Antibody Fv variants against phosphoribosylglycinamide formyltransferase

The target was phosphoribosylglycinamide formyltransferase from Actinomycetes, possibly a single domain of it: MYDDADPLLKHLRALCLAFPEALEKETFGRPTFRCGKIFAYFGQGQKDHPREASIQVLPEADEREALLADARFYVPSYIGPYGWVGLDLSVGRPDWQEIAELLDSSYRHIAPARCLALLDRDGSPADRNP

The starting antibody Fv was: VH: QVQLVQSGAEVKKPGSSVKVSCKASGYNFDYYFLSWVRQAPGQGLEWMGRIYALVGTTNYAQKFQGRVTITADKSTSTAYMELSSLRSEDTAVYYCARVSRRKAPRAGLDYWGQGTTVTVSS VL: QSVLTQPPSASGTPGQRVTISCSGSSSNIGSNKVNWYQQLPGTAPKLLIYDNSRRPRGVPDRFSGSKSGTSASLAISGLQSEDEADYYCAAWDSSLKAGVFGGGIKLTVL

A model of the two together, with the target as the first chain:
């Protein structure tokens, strides 16, 4: 369950939809952002720990290891076994430059070559003041 | 005001080891990867490996696997690169360099040490 | 012998635009971000461009980077004498599980 008017979600949505051919789709009751494949979720928690103010990205394996050494990051239920990590945003101010970089990395992980070419040609949302 | 300061030049005999230090200041050493890159005389840059200082995990280029050891001392914000079983082709300038983004192992190297010349000769 | 291929040299005159290239493969440039380093004679390399096209603070906007497929380009507009240096492209190589560099290109300003 999520609030579509949540300021965190509105900011995340604006960033995600700025990527080439990105679309928003609700999957299992949560917002997802995809270019064919999903590159971001909003609010996917853990079995016994809801994470309503959170995002999930799919990093490269060596990036994933480094992220999980930071206590703000966690392994979400259901998608964690496939390599996804969550970032808890419930405490402190979100670092939108950090989040934009995570989204760029996740998008590059899943997007087809044509979309990556568009991203490289036009510049990433992470290169603008997110 | 990010700064990486390396130890001084070394002259070594074949078969010996060298340990180069890299003292970091001006940033939170723990949360950044630090890489080692070398450059033989008149040659290009060659990536050797990296360390994530927070947990001490390392990754080495296959060429150096088994001869290189990269370590970090968080209390002094200092990284070390040790290369063993030295040969003449290991003669090079050795650089440490910070990976530019927190926790991003593949990011660019935004601050470099001054370099440490290691000469291996008999 | 370098994993990424660069021409060995390039030249230009002050005020001109120079483009220098870097060719790789699907395991490096094709799937990973490209960085560029400037190395002045007798000095350590300096990060000039990262993540294909981003400039670190302090790098003039006359330096620009781009990437297409398995190739990358560094453009220098308004060429100045201080731009005379060696330039290296770099990327992660997912097959080798290592950072890789181009062989370097010596830029001469005439």

All structures and binding changes came from a model's prediction of each variant's interface, not from measurement.

The first variant, L:R54S in CDR-L2, ranked about level with the starting design, which remained the baseline. (H: and L: mark the binder's heavy and light chains, target residues have no prefix, and each chain is numbered sequentially.) The arginine had formed salt bridges with E101 and D127, whereas serine only grazed D127. L:Y50 gained a hydrogen bond to D127, which may have offset the loss.

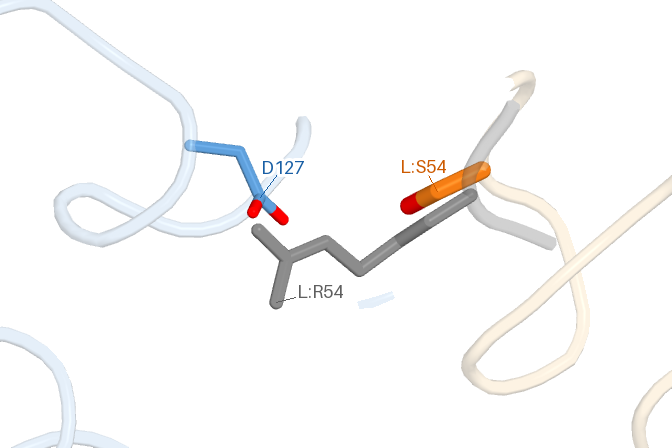
L:R54S near D127, with the old binder laid onto the new pose, the old side chain in gray, the new one in orange and the target in blue. Throughout, dashed lines are the polar contacts of just the one model drawn; the text counts only contacts that most of the models share.

With H:F33K in CDR-H1, the Fv was predicted to bind more weakly. The phenylalanine had rested against A66 on a target helix, and the lysine variant could not be placed with confidence. Alanine offers only a small nonpolar surface, which probably suited a ring better than a flexible, charged side chain.

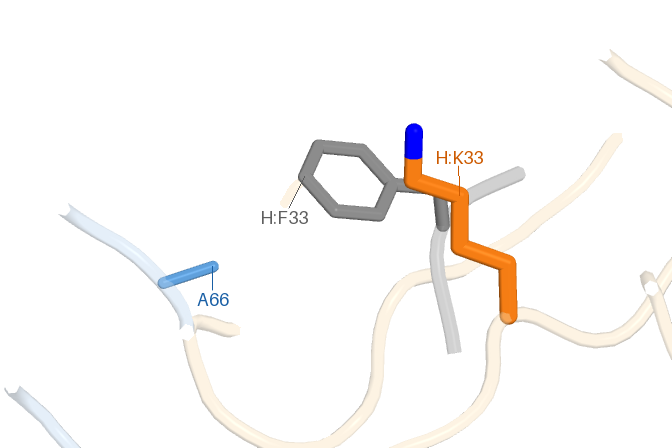
H:F33K beside target residue A66.

H:K103R in CDR-H3 left predicted binding essentially unchanged and was not kept. The lysine had lain against A66, L67 and D70, forming a salt bridge with D70 while sitting near the positive R72. Arginine traded the A66 contact for one with F73, but preserved both the attraction to D70 and the likely repulsion from R72.

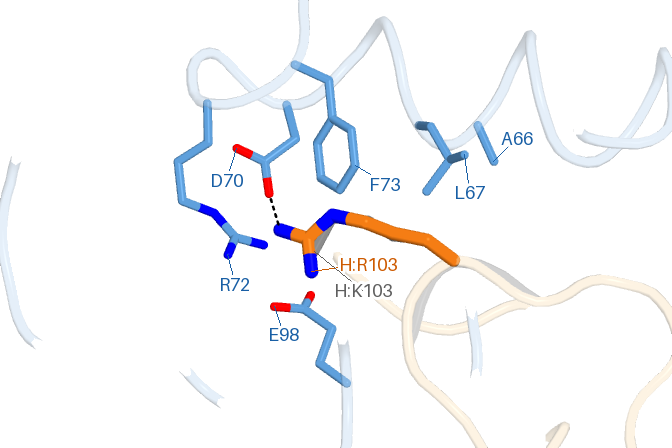
H:K103R among A66, L67, D70, R72, F73 and E98.

The CDR-H2 change H:Y52R ranked lower than the baseline. Like H:F33, this tyrosine had covered A66, and its replacement left no reliable model of the complex. Together the two results suggested that this spot preferred aromatic contact to positive charge, despite the acidic residues around it.

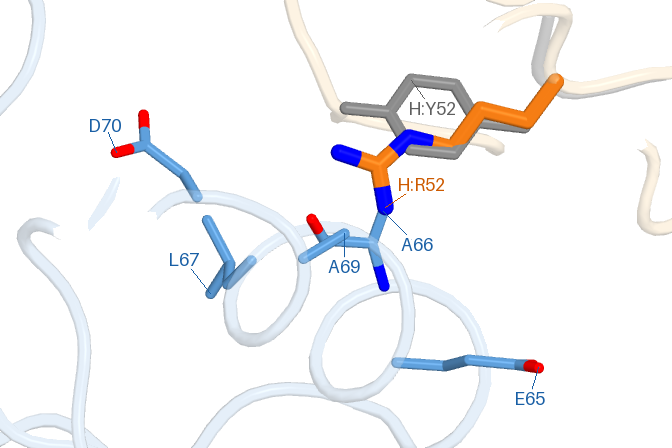
H:Y52R laid onto the earlier design's pose, with E65, A66, L67, A69 and D70.

L:N52H in CDR-L2 was expected to have little effect on affinity, and the baseline stood. The asparagine's hydrogen bond to D120 disappeared, and histidine found no lasting partner. Elsewhere, L:K33 stopped leaning on R108, and H:R102 was no longer near the like charge of R72. Either these effects balanced or the hydrogen bond had contributed little.

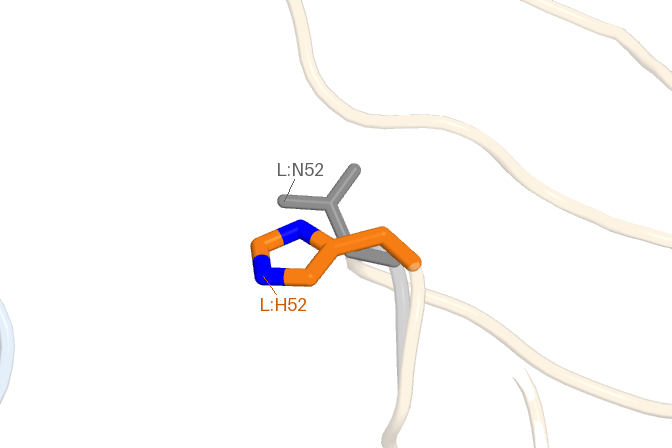
L:N52H with the old binder laid onto the new pose and no target residue close enough to draw.

A variant combining H:Y52V, H:K103I and L:K33N was predicted to bind worse. It removed the tyrosine ring from A66, the heavy-chain lysine paired with D70, and the CDR-L1 lysine that paired with D104 and touched R108. The resulting pose was too uncertain to show what the replacements did, and the decline could not be assigned to any one of them.

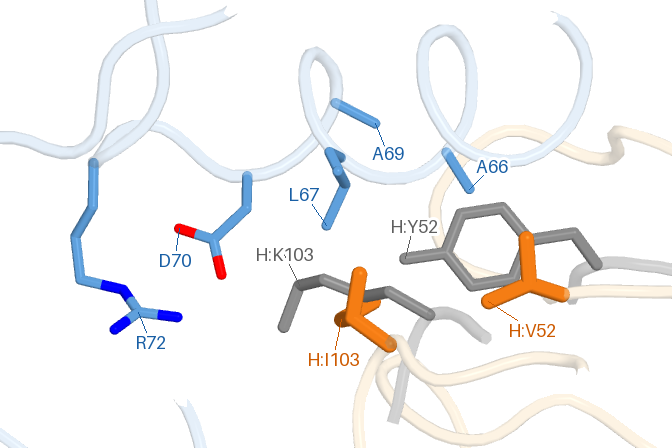
H:K103I and H:Y52V with A66, L67, A69, D70 and R72.

A variant combining H:Y31D, H:K103Y and H:R106K was predicted to bind far more tightly and became the baseline. The Fv shifted on the target. H:Y103 lay against A66, L67, F73 and E98 and hydrogen-bonded to R72 and E98. Tyrosine plausibly suited this mixed patch, offering a ring to the nonpolar residues and turning R72 from a like-charged neighbor into a partner, at the price of the D70 salt bridge.

H:K106 kept the arginine's salt bridge with D62 but not the one with E60. H:D31 sat near the like charges of D70 and E98, where the tyrosine had made no consistent contact. In the new pose, H:R102 took over the E101 salt bridge from H:R101 and met E98, H:L54 reached D70, and H:R50 lost its pairing with D62. The contacts pointed toward H:Y103, but this variant could not separate the three changes.

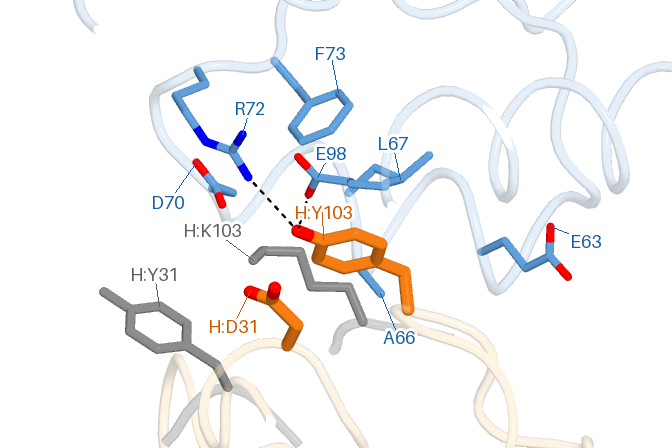
H:K103Y and H:Y31D with E63, A66, L67, D70, R72, F73 and E98.

H:A107G in CDR-H3 was expected to enhance affinity and was carried forward. Neither alanine nor glycine held a contact with the target, but H:Y103 exchanged its contact with A66 for one with L102. Glycine allows backbone angles that alanine disfavors, so the benefit may have come from letting the loop settle differently.

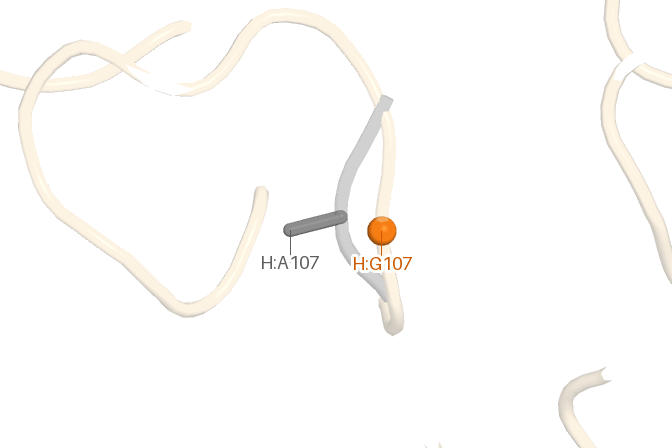
H:A107G, with no target residue near enough to be shown.

H:V99P, at the base of CDR-H3, ranked about the same as the baseline and was not adopted. The position stayed clear of the target with either residue. H:Y103 lost its contacts with F73 and L102, which suggested that neither was essential and that the L102 contact alone did not explain the glycine's benefit.

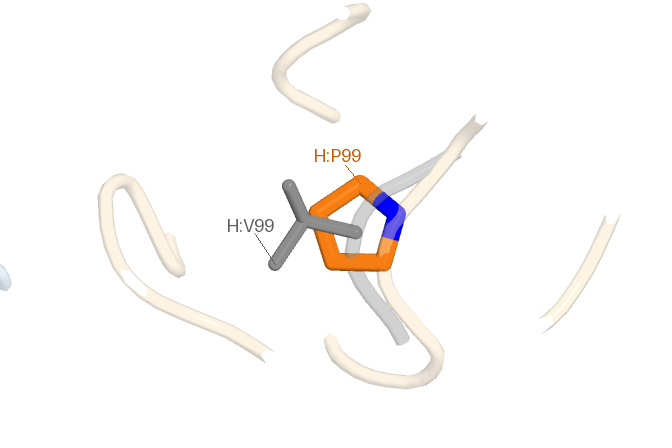
H:V99P, with no target residue in drawing range.

Together, H:R102P, H:K106Y and L:S53N were expected to reduce affinity sharply. In the baseline, H:R102 had formed salt bridges with D95 and E101 while lying along E98, H:K106 had paired with D62, and L:S53 had only brushed D120. No dependable pose emerged for the variant. Removing positive partners from an acidic surface was a likely cause, though the individual effects were unresolved.

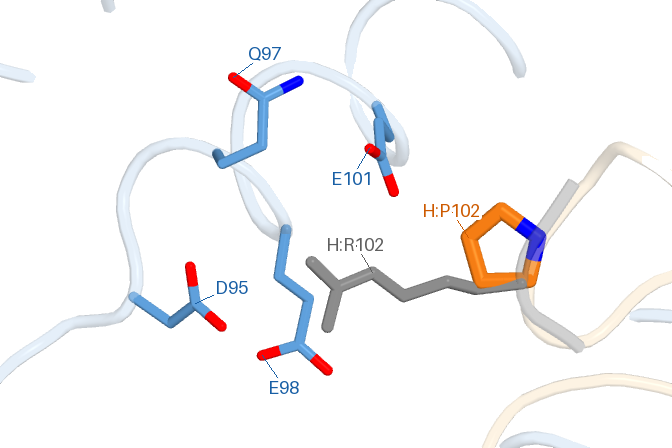
H:R102P laid onto the earlier design's pose, with D95, Q97, E98 and E101.

The L:R54P variant ranked far lower than the baseline. In the shifted pose, the arginine had formed a salt bridge with D120 and lain against R108 despite their shared charge. Proline touched D120 but could not pair with it, and a new salt bridge from H:R101 to D104 did not make up the difference. Since serine had been tolerated here earlier, either the arginine mattered more in this pose or proline strained the CDR-L2 backbone.

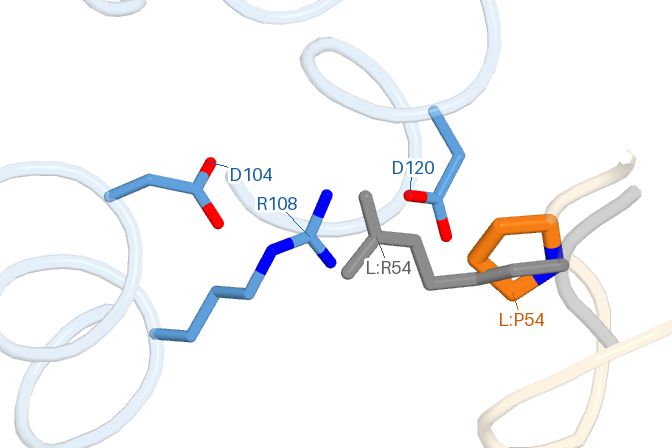
L:R54P with D104, R108 and D120.

Carrying H:R102P alone, the Fv was predicted to bind much more weakly. The salt bridges with D95 and E101 vanished, and proline made only glancing contact with E63 and E98. Next door, H:Y103 lost its packing against E98 and L102, returned to A66 and hydrogen-bonded to D70, while L:S53 settled against D120. This change was thus enough for a large loss without its two earlier companions, probably through both the missing charge and a reshaped loop.

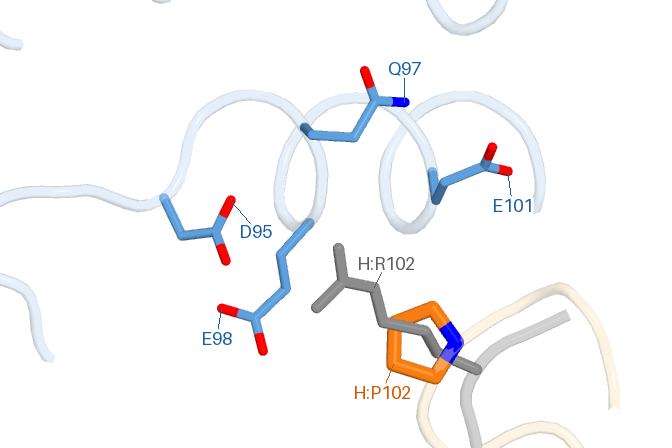
H:R102P beside D95, Q97, E98 and E101.

H:S100V in CDR-H3 ranked higher and became the new baseline. Neither residue engaged the target steadily, and no contacts changed elsewhere, so the contacts did not explain the gain. The branched valine may have steadied the backbone leading into H:R101, H:R102 and H:Y103.

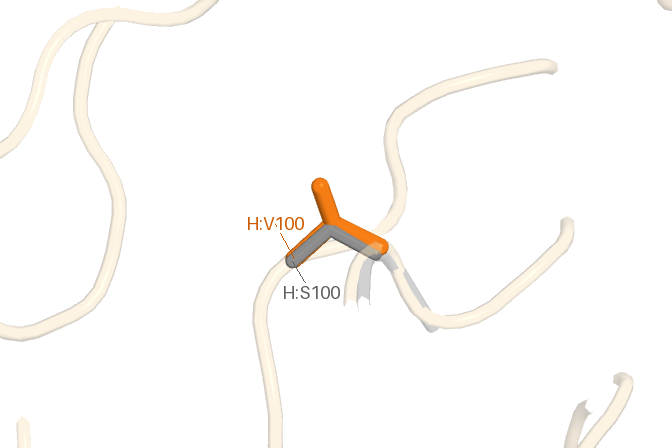
H:S100V, with no target residue close enough to appear.

H:D31Y, which restored the starting residue, made no appreciable difference to predicted affinity, and the aspartate stayed. Tyrosine replaced the unfavorable charge near D70 and E98 with packing and a hydrogen bond to D70, and H:Y103 regained A66. More attractive contacts therefore did not guarantee a higher rank. The result also suggested that the earlier three-change gain owed more to H:K103Y, H:R106K or both than to H:Y31D.

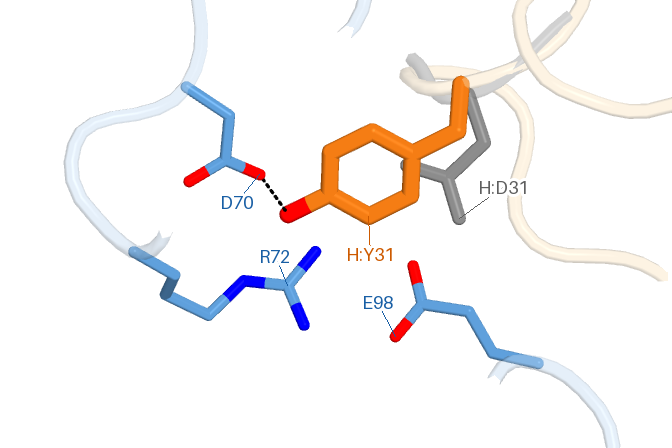
H:D31Y with D70, R72 and E98.

The best design carried H:Y31D, H:S100V, H:K103Y, H:R106K and H:A107G, with the light chain unchanged. Its interface was modelled with confidence, and it was predicted to bind far better than the starting Fv.

Its sequence was: VH: QVQLVQSGAEVKKPGSSVKVSCKASGYNFDDYFLSWVRQAPGQGLEWMGRIYALVGTTNYAQKFQGRVTITADKSTSTAYMELSSLRSEDTAVYYCARVVRRYAPKGGLDYWGQGTTVTVSS VL: QSVLTQPPSASGTPGQRVTISCSGSSSNIGSNKVNWYQQLPGTAPKLLIYDNSRRPRGVPDRFSGSKSGTSASLAISGLQSEDEADYYCAAWDSSLKAGVFGGGIKLTVL

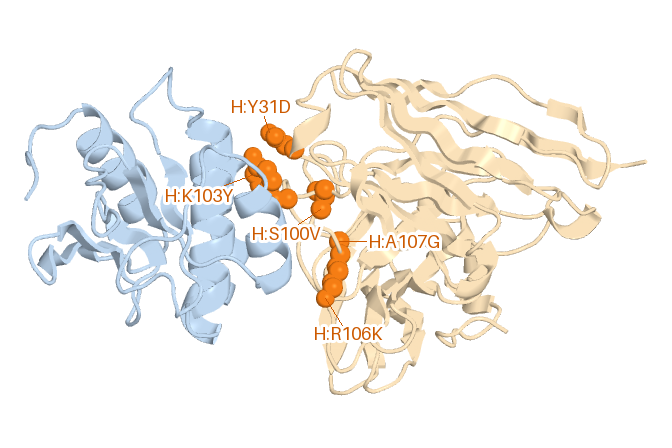
The whole final complex, with the target in pale blue, the binder in pale orange and the side chains that differ from the start as orange spheres.

Against this acidic, largely helical site, the predictions favored a CDR-H3 with long positive side chains around a neutral aromatic one. In the best design, H:R101 paired with E63, H:R102 with D95 and E101, and H:K106 with D62. Between them, H:Y103 lay against L67 and E98 and hydrogen-bonded to R72 and E98, although its contribution was never separated from that of H:K106. Valine at H:100 and glycine at H:107 each improved predicted binding without steady target contact. Outside that loop, the models favored the aromatic H:F33 and H:Y52 over A66, and placed L:R54 against R108 with an acidic partner, D104 in the final complex.

The predictions disfavored replacing either ring at A66 with a positive residue, and strongly disfavored proline at H:102 or L:54. They were indifferent to aspartate or tyrosine at H:31, valine or proline at H:99 and, in the starting pose, asparagine or histidine at L:52. Overall, they favored positive charge where it met a specific carboxylate, and aromatic rings over the nonpolar patch at A66 and L67.